The target is a type II toxin-antitoxin system RelE/ParE family toxin from Sphingobacteriaceae.

Target sequence: MNHILRYSPDAETDLDEIDEYYTDISSSVVKNFFKEFFETIAFIEQDPKLFQVRYRGIRIAPMYRYPYGIHYIHNQNSITILRVLHTKRYFK

Starting nanobody, numbered sequentially along the chain: QVQLQESGGGLVQPGGSLRLSCAASGLIHDRYMMSWYRQAPGKERELVATTILAINWKQYADSVKGRFTISRDNAKNTVSLQMNSLKPEDTAVYYCNLQDLLDPDGTEYWGQGTQVTVSS

This is the structural model for those sequences.
Amino acid sequence: MNHILRYSPDAETDLDEIDEYYTDISSSVVKNFFKEFFETIAFIEQDPKLFQVRYRGIRIAPMYRYPYGIHYIHNQNSITILRVLHTKRYFK
Amino acid sequence: QVQLQESGGGLVQPGGSLRLSCAASGLIHDRYMMSWYRQAPGKERELVATTILAINWKQYADSVKGRFTISRDNAKNTVSLQMNSLKPEDTAVYYCNLQDLLDPDGTEYWGQGTQVTVSS
């Protein structure tokens, strides 16, 4: 709740690519993606250690309705969103 | 209660520029999608540009890419639309829209609109 939340440039680029992909399908899909994205961010903010460390100190919070995971690190009072990647691309 | 106030509309010659502003009050977080829409006479309202207050993310309609720039001033809860290289086709009432991304009902808020006229 009191964490400083930051988004890396790579995460911003990932979101742009996701937006471009879903805009070809429907603008309402893009809106619903961002609603769930921020719901998932809220889970991270409430308990940054809720999702286990997966690699190099990085944790992955999976989205429910979309096949994406939010890759982040937690250091004391900060949370940095590093990537937003499709589930098939987490480690590849 | 969320309220939106637009400003910056006016009359401009083709090739000219205008800057619209939308000030939001009553916000309780920063997870809002803020957008500019426009409606020309006899046409449906169309999305022009959108951003999210919480994150540096922006999207534009194809018809305005490269000419319009949306920007945020989160200290003032204000979103601006810089409109360059204006064409007569850009003549419309421009509306600010705000959507609470955390609201399960998907509540939207609209400003009153500001007229932009590009003289022929």

All structures here are computer models, and the effects on binding are predicted from them rather than measured.

Problem. With the starting nanobody as the reference, what follows from changing CDR1 arginine 31 to valine?

Solution. Computed binding goes down sharply. Arginine rests against the target's Phe38 and forms a salt bridge with its Glu45, both on a helix. The mutant cannot be placed reliably, perhaps because valine has neither the reach nor the charge for that pairing.

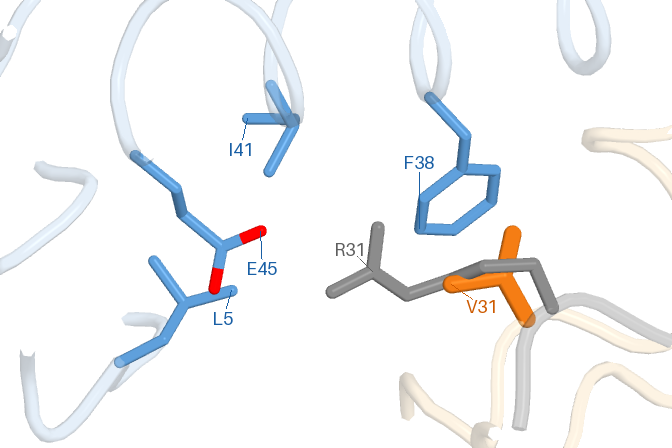
Arginine 31 to valine near target Phe38 and Glu45, with the old side chain gray, the new one orange and target residues blue. Here and below, any dashes link polar atoms that lie close in one sampled model; the description keeps to bonds found in a majority of the models.

Problem. How does the nanobody fare with CDR2 isoleucine 52 changed to tyrosine?

Solution. The edit is predicted to weaken binding greatly. Isoleucine lies against target Phe34 and Phe38, a natural setting for a hydrocarbon. No dependable binding arrangement emerges with tyrosine, whose ring may be too bulky here.

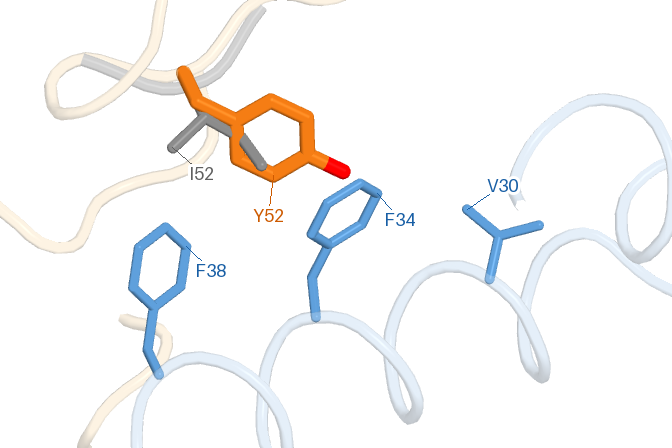
Isoleucine 52 to tyrosine, overlaid on the reference pose, with target Val30, Phe34 and Phe38.

Problem. In CDR3, what does leucine 102 to methionine do?

Solution. Computed binding goes up, and this mutant becomes the reference. Both side chains touch target Phe38, so the contacts alone do not explain the gain. Flexible, unbranched methionine may settle against the ring more comfortably.

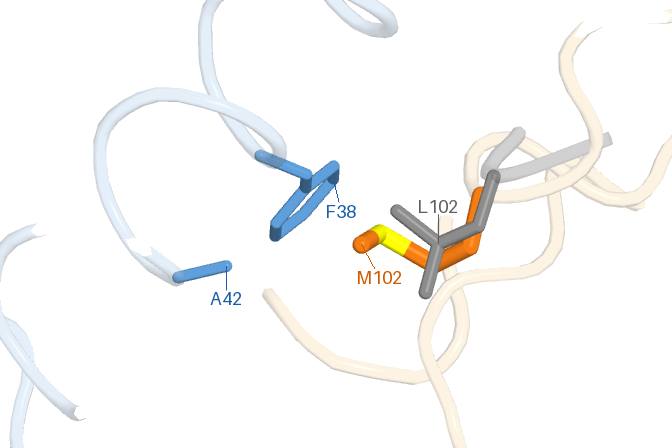
Leucine 102 to methionine beside target Phe38 and Ala42.

Problem. What happens when neighboring leucine 101 changes to aspartate?

Solution. Predicted binding falls steeply. Leucine nestles against target Lys35 and Phe38, whereas the mutant finds no convincing position. A nearby lysine might seem to invite an acid, but covering the aromatic ring probably matters more.

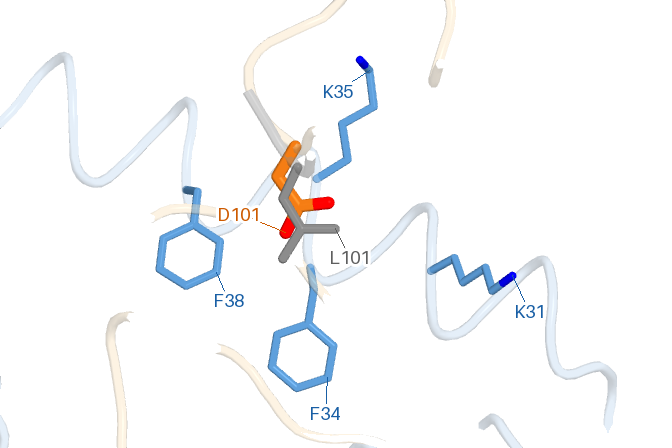
Leucine 101 to aspartate among target Lys31, Phe34, Lys35 and Phe38.

Problem. And leucine 101 to arginine?

Solution. This is also predicted to weaken binding severely, and the complex is again uncertain. Arginine would bring positive charge toward target Lys35 and replace leucine's greasy contact with target Phe38. With either charge faring poorly, the site appears to favor a nonpolar residue.

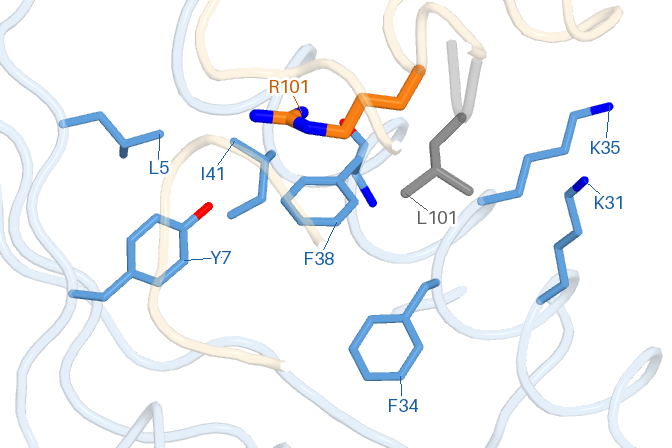
Leucine 101 to arginine near target Phe34, Lys35 and Phe38.

Problem. What comes of combining arginine 31 to tryptophan with CDR2 glutamine 59 to tyrosine?

Solution. Computed binding drops a long way, with no trustworthy model of the complex. The edits remove the side chains that bridge to target Glu45 and hydrogen-bond to target Asp19. Losing the salt bridge may be enough, but their effects cannot be separated.

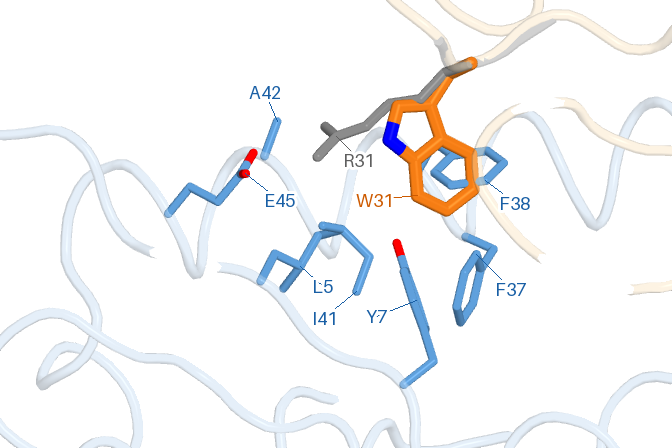
Arginine 31 to tryptophan, overlaid on the reference pose, with target Phe38, Ile41 and Glu45.

Problem. What is the effect of arginine 31 to histidine?

Solution. A large loss of binding is predicted, and the mutant's placement is unresolved. Histidine is shorter and mostly uncharged at neutral pH, so it is probably a poor substitute for reaching past target Phe38 to Glu45.

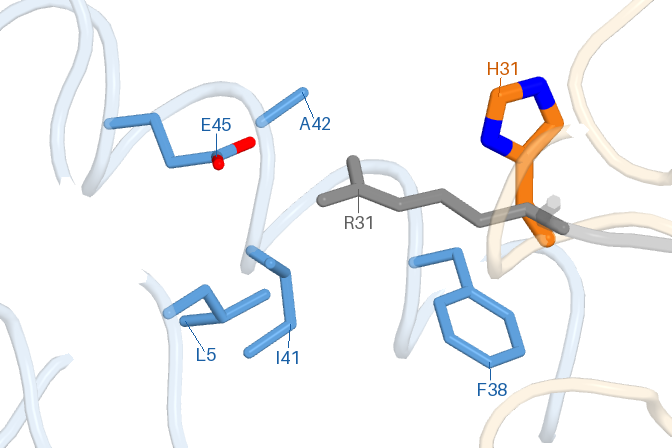
Arginine 31 to histidine near target Phe38 and Glu45.

Problem. How does CDR2 isoleucine 55 to glycine compare with the reference?

Solution. Computed binding goes far down. Isoleucine meets a hydrophobic cluster on the target: Tyr7 from a strand, and Leu15, Phe37 and Phe38 from helices. Glycine would leave this space empty and may loosen the loop, which could explain why no reliable complex emerges.

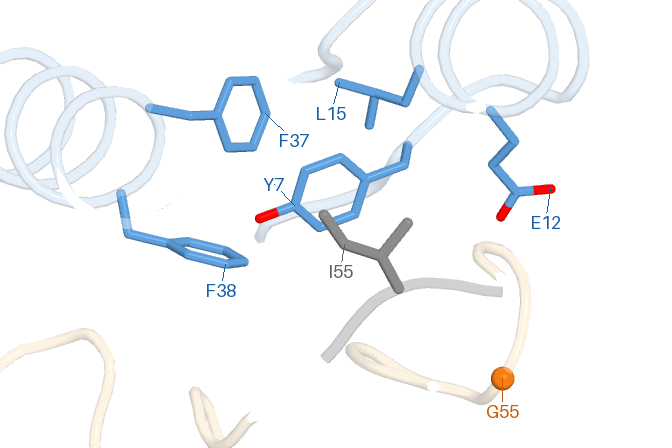
Isoleucine 55 to glycine, overlaid on the reference pose, with target Tyr7, Leu15, Phe37 and Phe38.

Problem. What results from CDR3 glutamine 99 to asparagine?

Solution. The edit is predicted to strengthen binding, and it joins Met102 in the reference. Glutamine only leans on target Lys31, while asparagine also hydrogen-bonds to it, suggesting that the shorter amide is better positioned. The nanobody's Asn56 gains contact with target Glu12 as well.

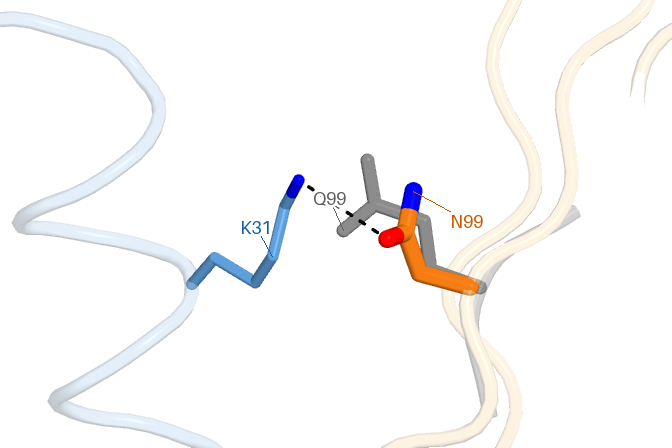
Glutamine 99 to asparagine beside target Lys31.

Problem. Which way does arginine 31 to serine move predicted binding?

Solution. It goes down substantially. Serine still touches target Phe38, but the salt bridge to target Glu45 disappears, which points to arginine's long, charged side chain as the important feature. The nanobody also loses Asn56's contact with target Glu12 and Asn99's hydrogen bond to target Lys31.

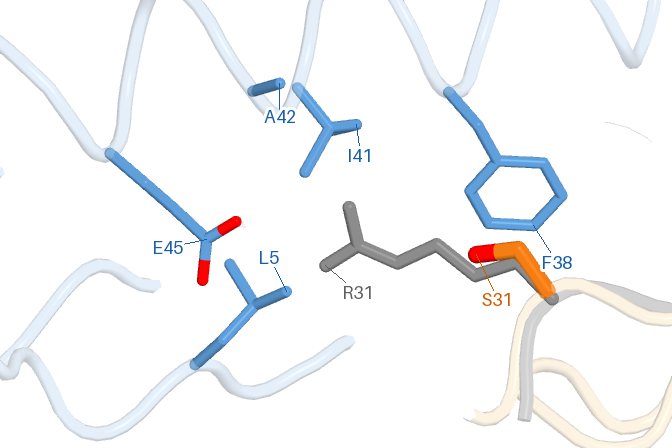
Arginine 31 to serine with target Phe38 and Glu45.

Problem. What if glutamine 59 to histidine is paired with CDR3 glutamate 108 to aspartate?

Solution. Computed binding goes up, and both edits enter the reference. Histidine preserves the hydrogen bond to target Asp19 and adds contact with target Thr23. Aspartate forms a salt bridge with target Lys31, which glutamate only grazed. The nanobody's Asn99 moves its hydrogen bond from target Lys31 to Lys35, which the nanobody's Asp100 backbone also engages, while its Met33 leaves target Phe34. Either edit, or both, could account for the gain.

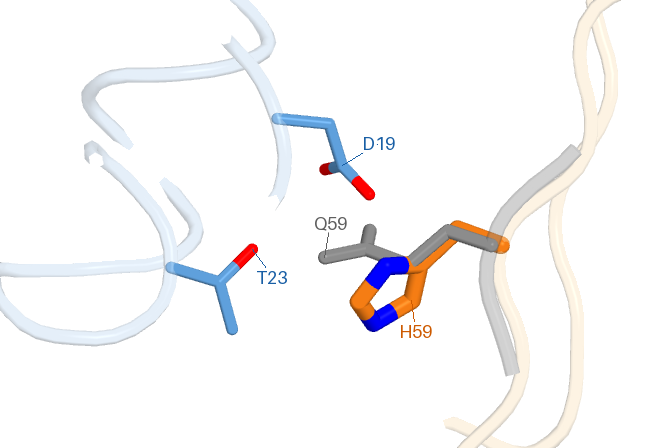
Glutamine 59 to histidine with target Asp19 and Thr23.

Problem. How do CDR2 asparagine 56 to aspartate and leucine 101 to valine fare together?

Solution. They are predicted to weaken binding considerably. Asparagine hardly meets target Glu12, but aspartate puts a like charge near it. Valine keeps leucine's contacts with target Phe34, Lys35 and Phe38. Although the nanobody's Met33 regains target Phe34, its Asn99 and Asp100 lose their hydrogen bonds to target Lys35. Repulsion and a shorter hydrophobic side chain are both plausible causes.

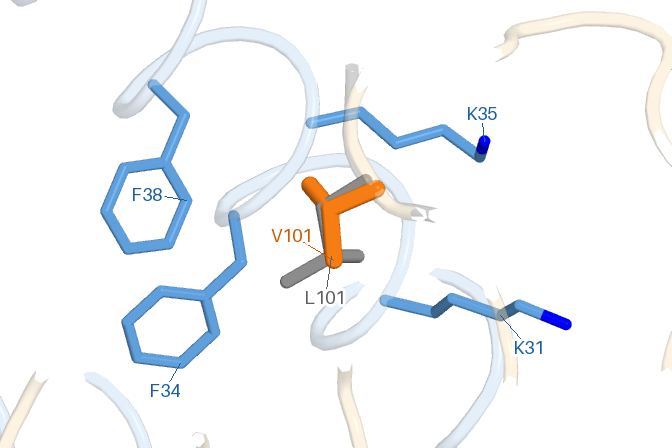
Leucine 101 to valine among target Lys31, Phe34, Lys35 and Phe38.

Problem. What does methionine 102 to phenylalanine do?

Solution. Computed binding goes down steeply. Phenylalanine still touches target Phe38, but the nanobody's Ile55, Asn99 and Leu101 lose their respective links to target Phe37, Lys35 and Phe34. The rigid ring may displace the interface where methionine can bend to fit.

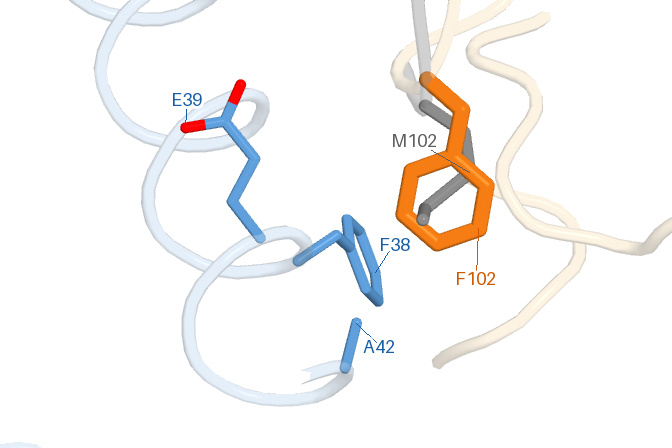
Methionine 102 to phenylalanine near target Phe38, Glu39 and Ala42.

Problem. What follows from CDR2 alanine 54 to leucine?

Solution. Predicted binding is much weaker. Alanine's methyl group sits against target Phe38, and with leucine the nanobody has no well-defined placement. There is probably too little room for a larger side chain, even a hydrophobic one.

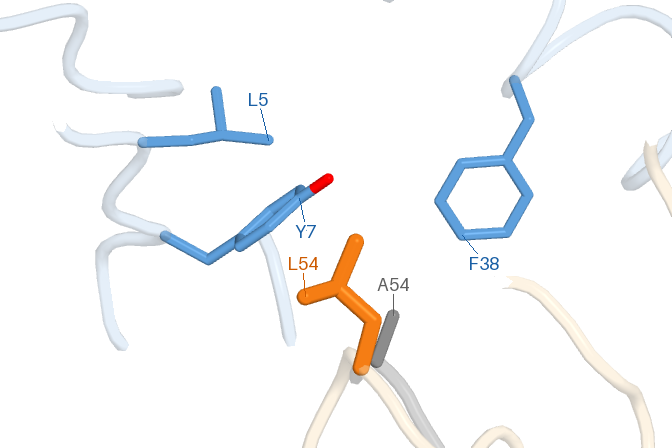
Alanine 54 to leucine near target Leu5, Tyr7 and Phe38.

Problem. How does isoleucine 55 to tyrosine turn out?

Solution. Computed binding falls heavily. Tyrosine retains target Tyr7 and Leu15 and reaches Glu12, but gives up Phe37 and Phe38. The nanobody's Trp57 gains a hydrogen bond to target Asp19 yet slips off Leu15 and Asp16, and its His59 no longer lies against target Asp19. Taken with glycine, this suggests a pocket suited to a medium-sized aliphatic residue.

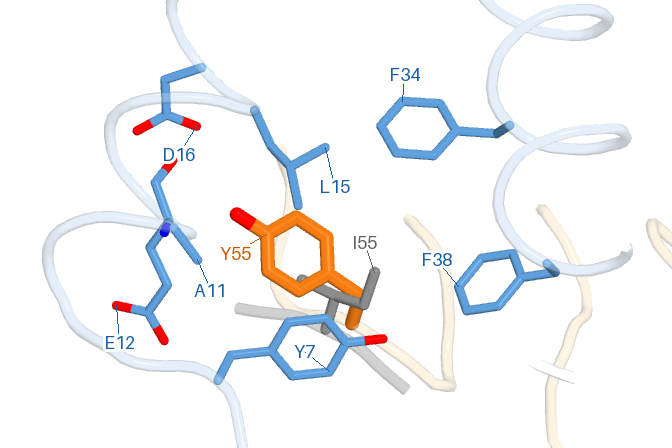
Isoleucine 55 to tyrosine with target Tyr7, Glu12, Leu15 and Phe38.

Problem. What comes of asparagine 56 to tryptophan together with CDR3 proline 104 to asparagine?

Solution. The pair is predicted to weaken binding. Tryptophan, like the asparagine it replaces, only brushes target Glu12. Proline's faint touch on target Lys35 gives way to no lasting contact. The nanobody's Ile55 trades target Phe37 and Phe38 for Glu12, and its Asn99 loses the hydrogen bond to target Lys35. Added bulk or a looser loop might cause these shifts, but neither edit is isolated.

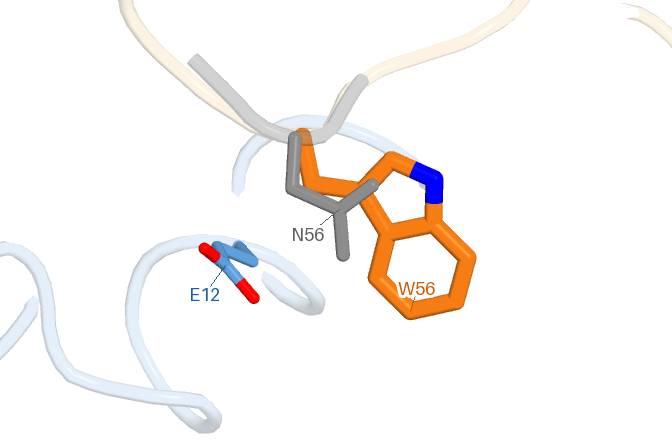
Asparagine 56 to tryptophan beside target Glu12.

The best design overall carries leucine 102 to methionine, glutamine 99 to asparagine, glutamine 59 to histidine and glutamate 108 to aspartate. Its computed binding is far stronger than the starting nanobody's, and its interface is modelled with confidence.

Final sequence: QVQLQESGGGLVQPGGSLRLSCAASGLIHDRYMMSWYRQAPGKERELVATTILAINWKHYADSVKGRFTISRDNAKNTVSLQMNSLKPEDTAVYYCNLNDLMDPDGTDYWGQGTQVTVSS

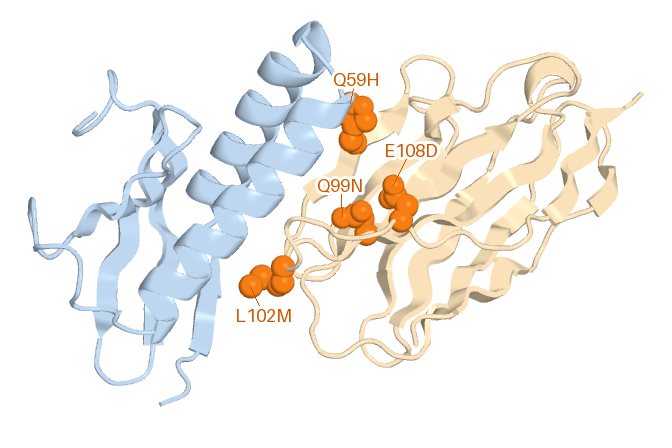
The whole final complex, with the target pale blue, the nanobody pale orange and side chains that differ from the start as orange spheres.

The predictions favor a close hydrophobic fit around the target's Phe34 and Phe38. On the nanobody, that means isoleucine at 52 and 55, a small alanine at 54, leucine at 101 and flexible methionine at 102. Its Trp57, never varied, extends the interface across target Leu15, Asp16, Asp19, Val30 and Phe34.

Around this core, the models favor well-placed polar partners: nanobody Arg31 for target Glu45, and nanobody Asn99 and the CDR3 backbone for target Lys35. Nanobody His59 and Asp108, favored as a pair, meet target Asp19 and Lys31 respectively. The predictions argue against replacing the nanobody's Arg31, putting charge at 101, emptying 55, or adding bulky side chains at 52, 54, 55 or 102. An acid at 56, facing target Glu12, is also suspect, though it is never tested alone.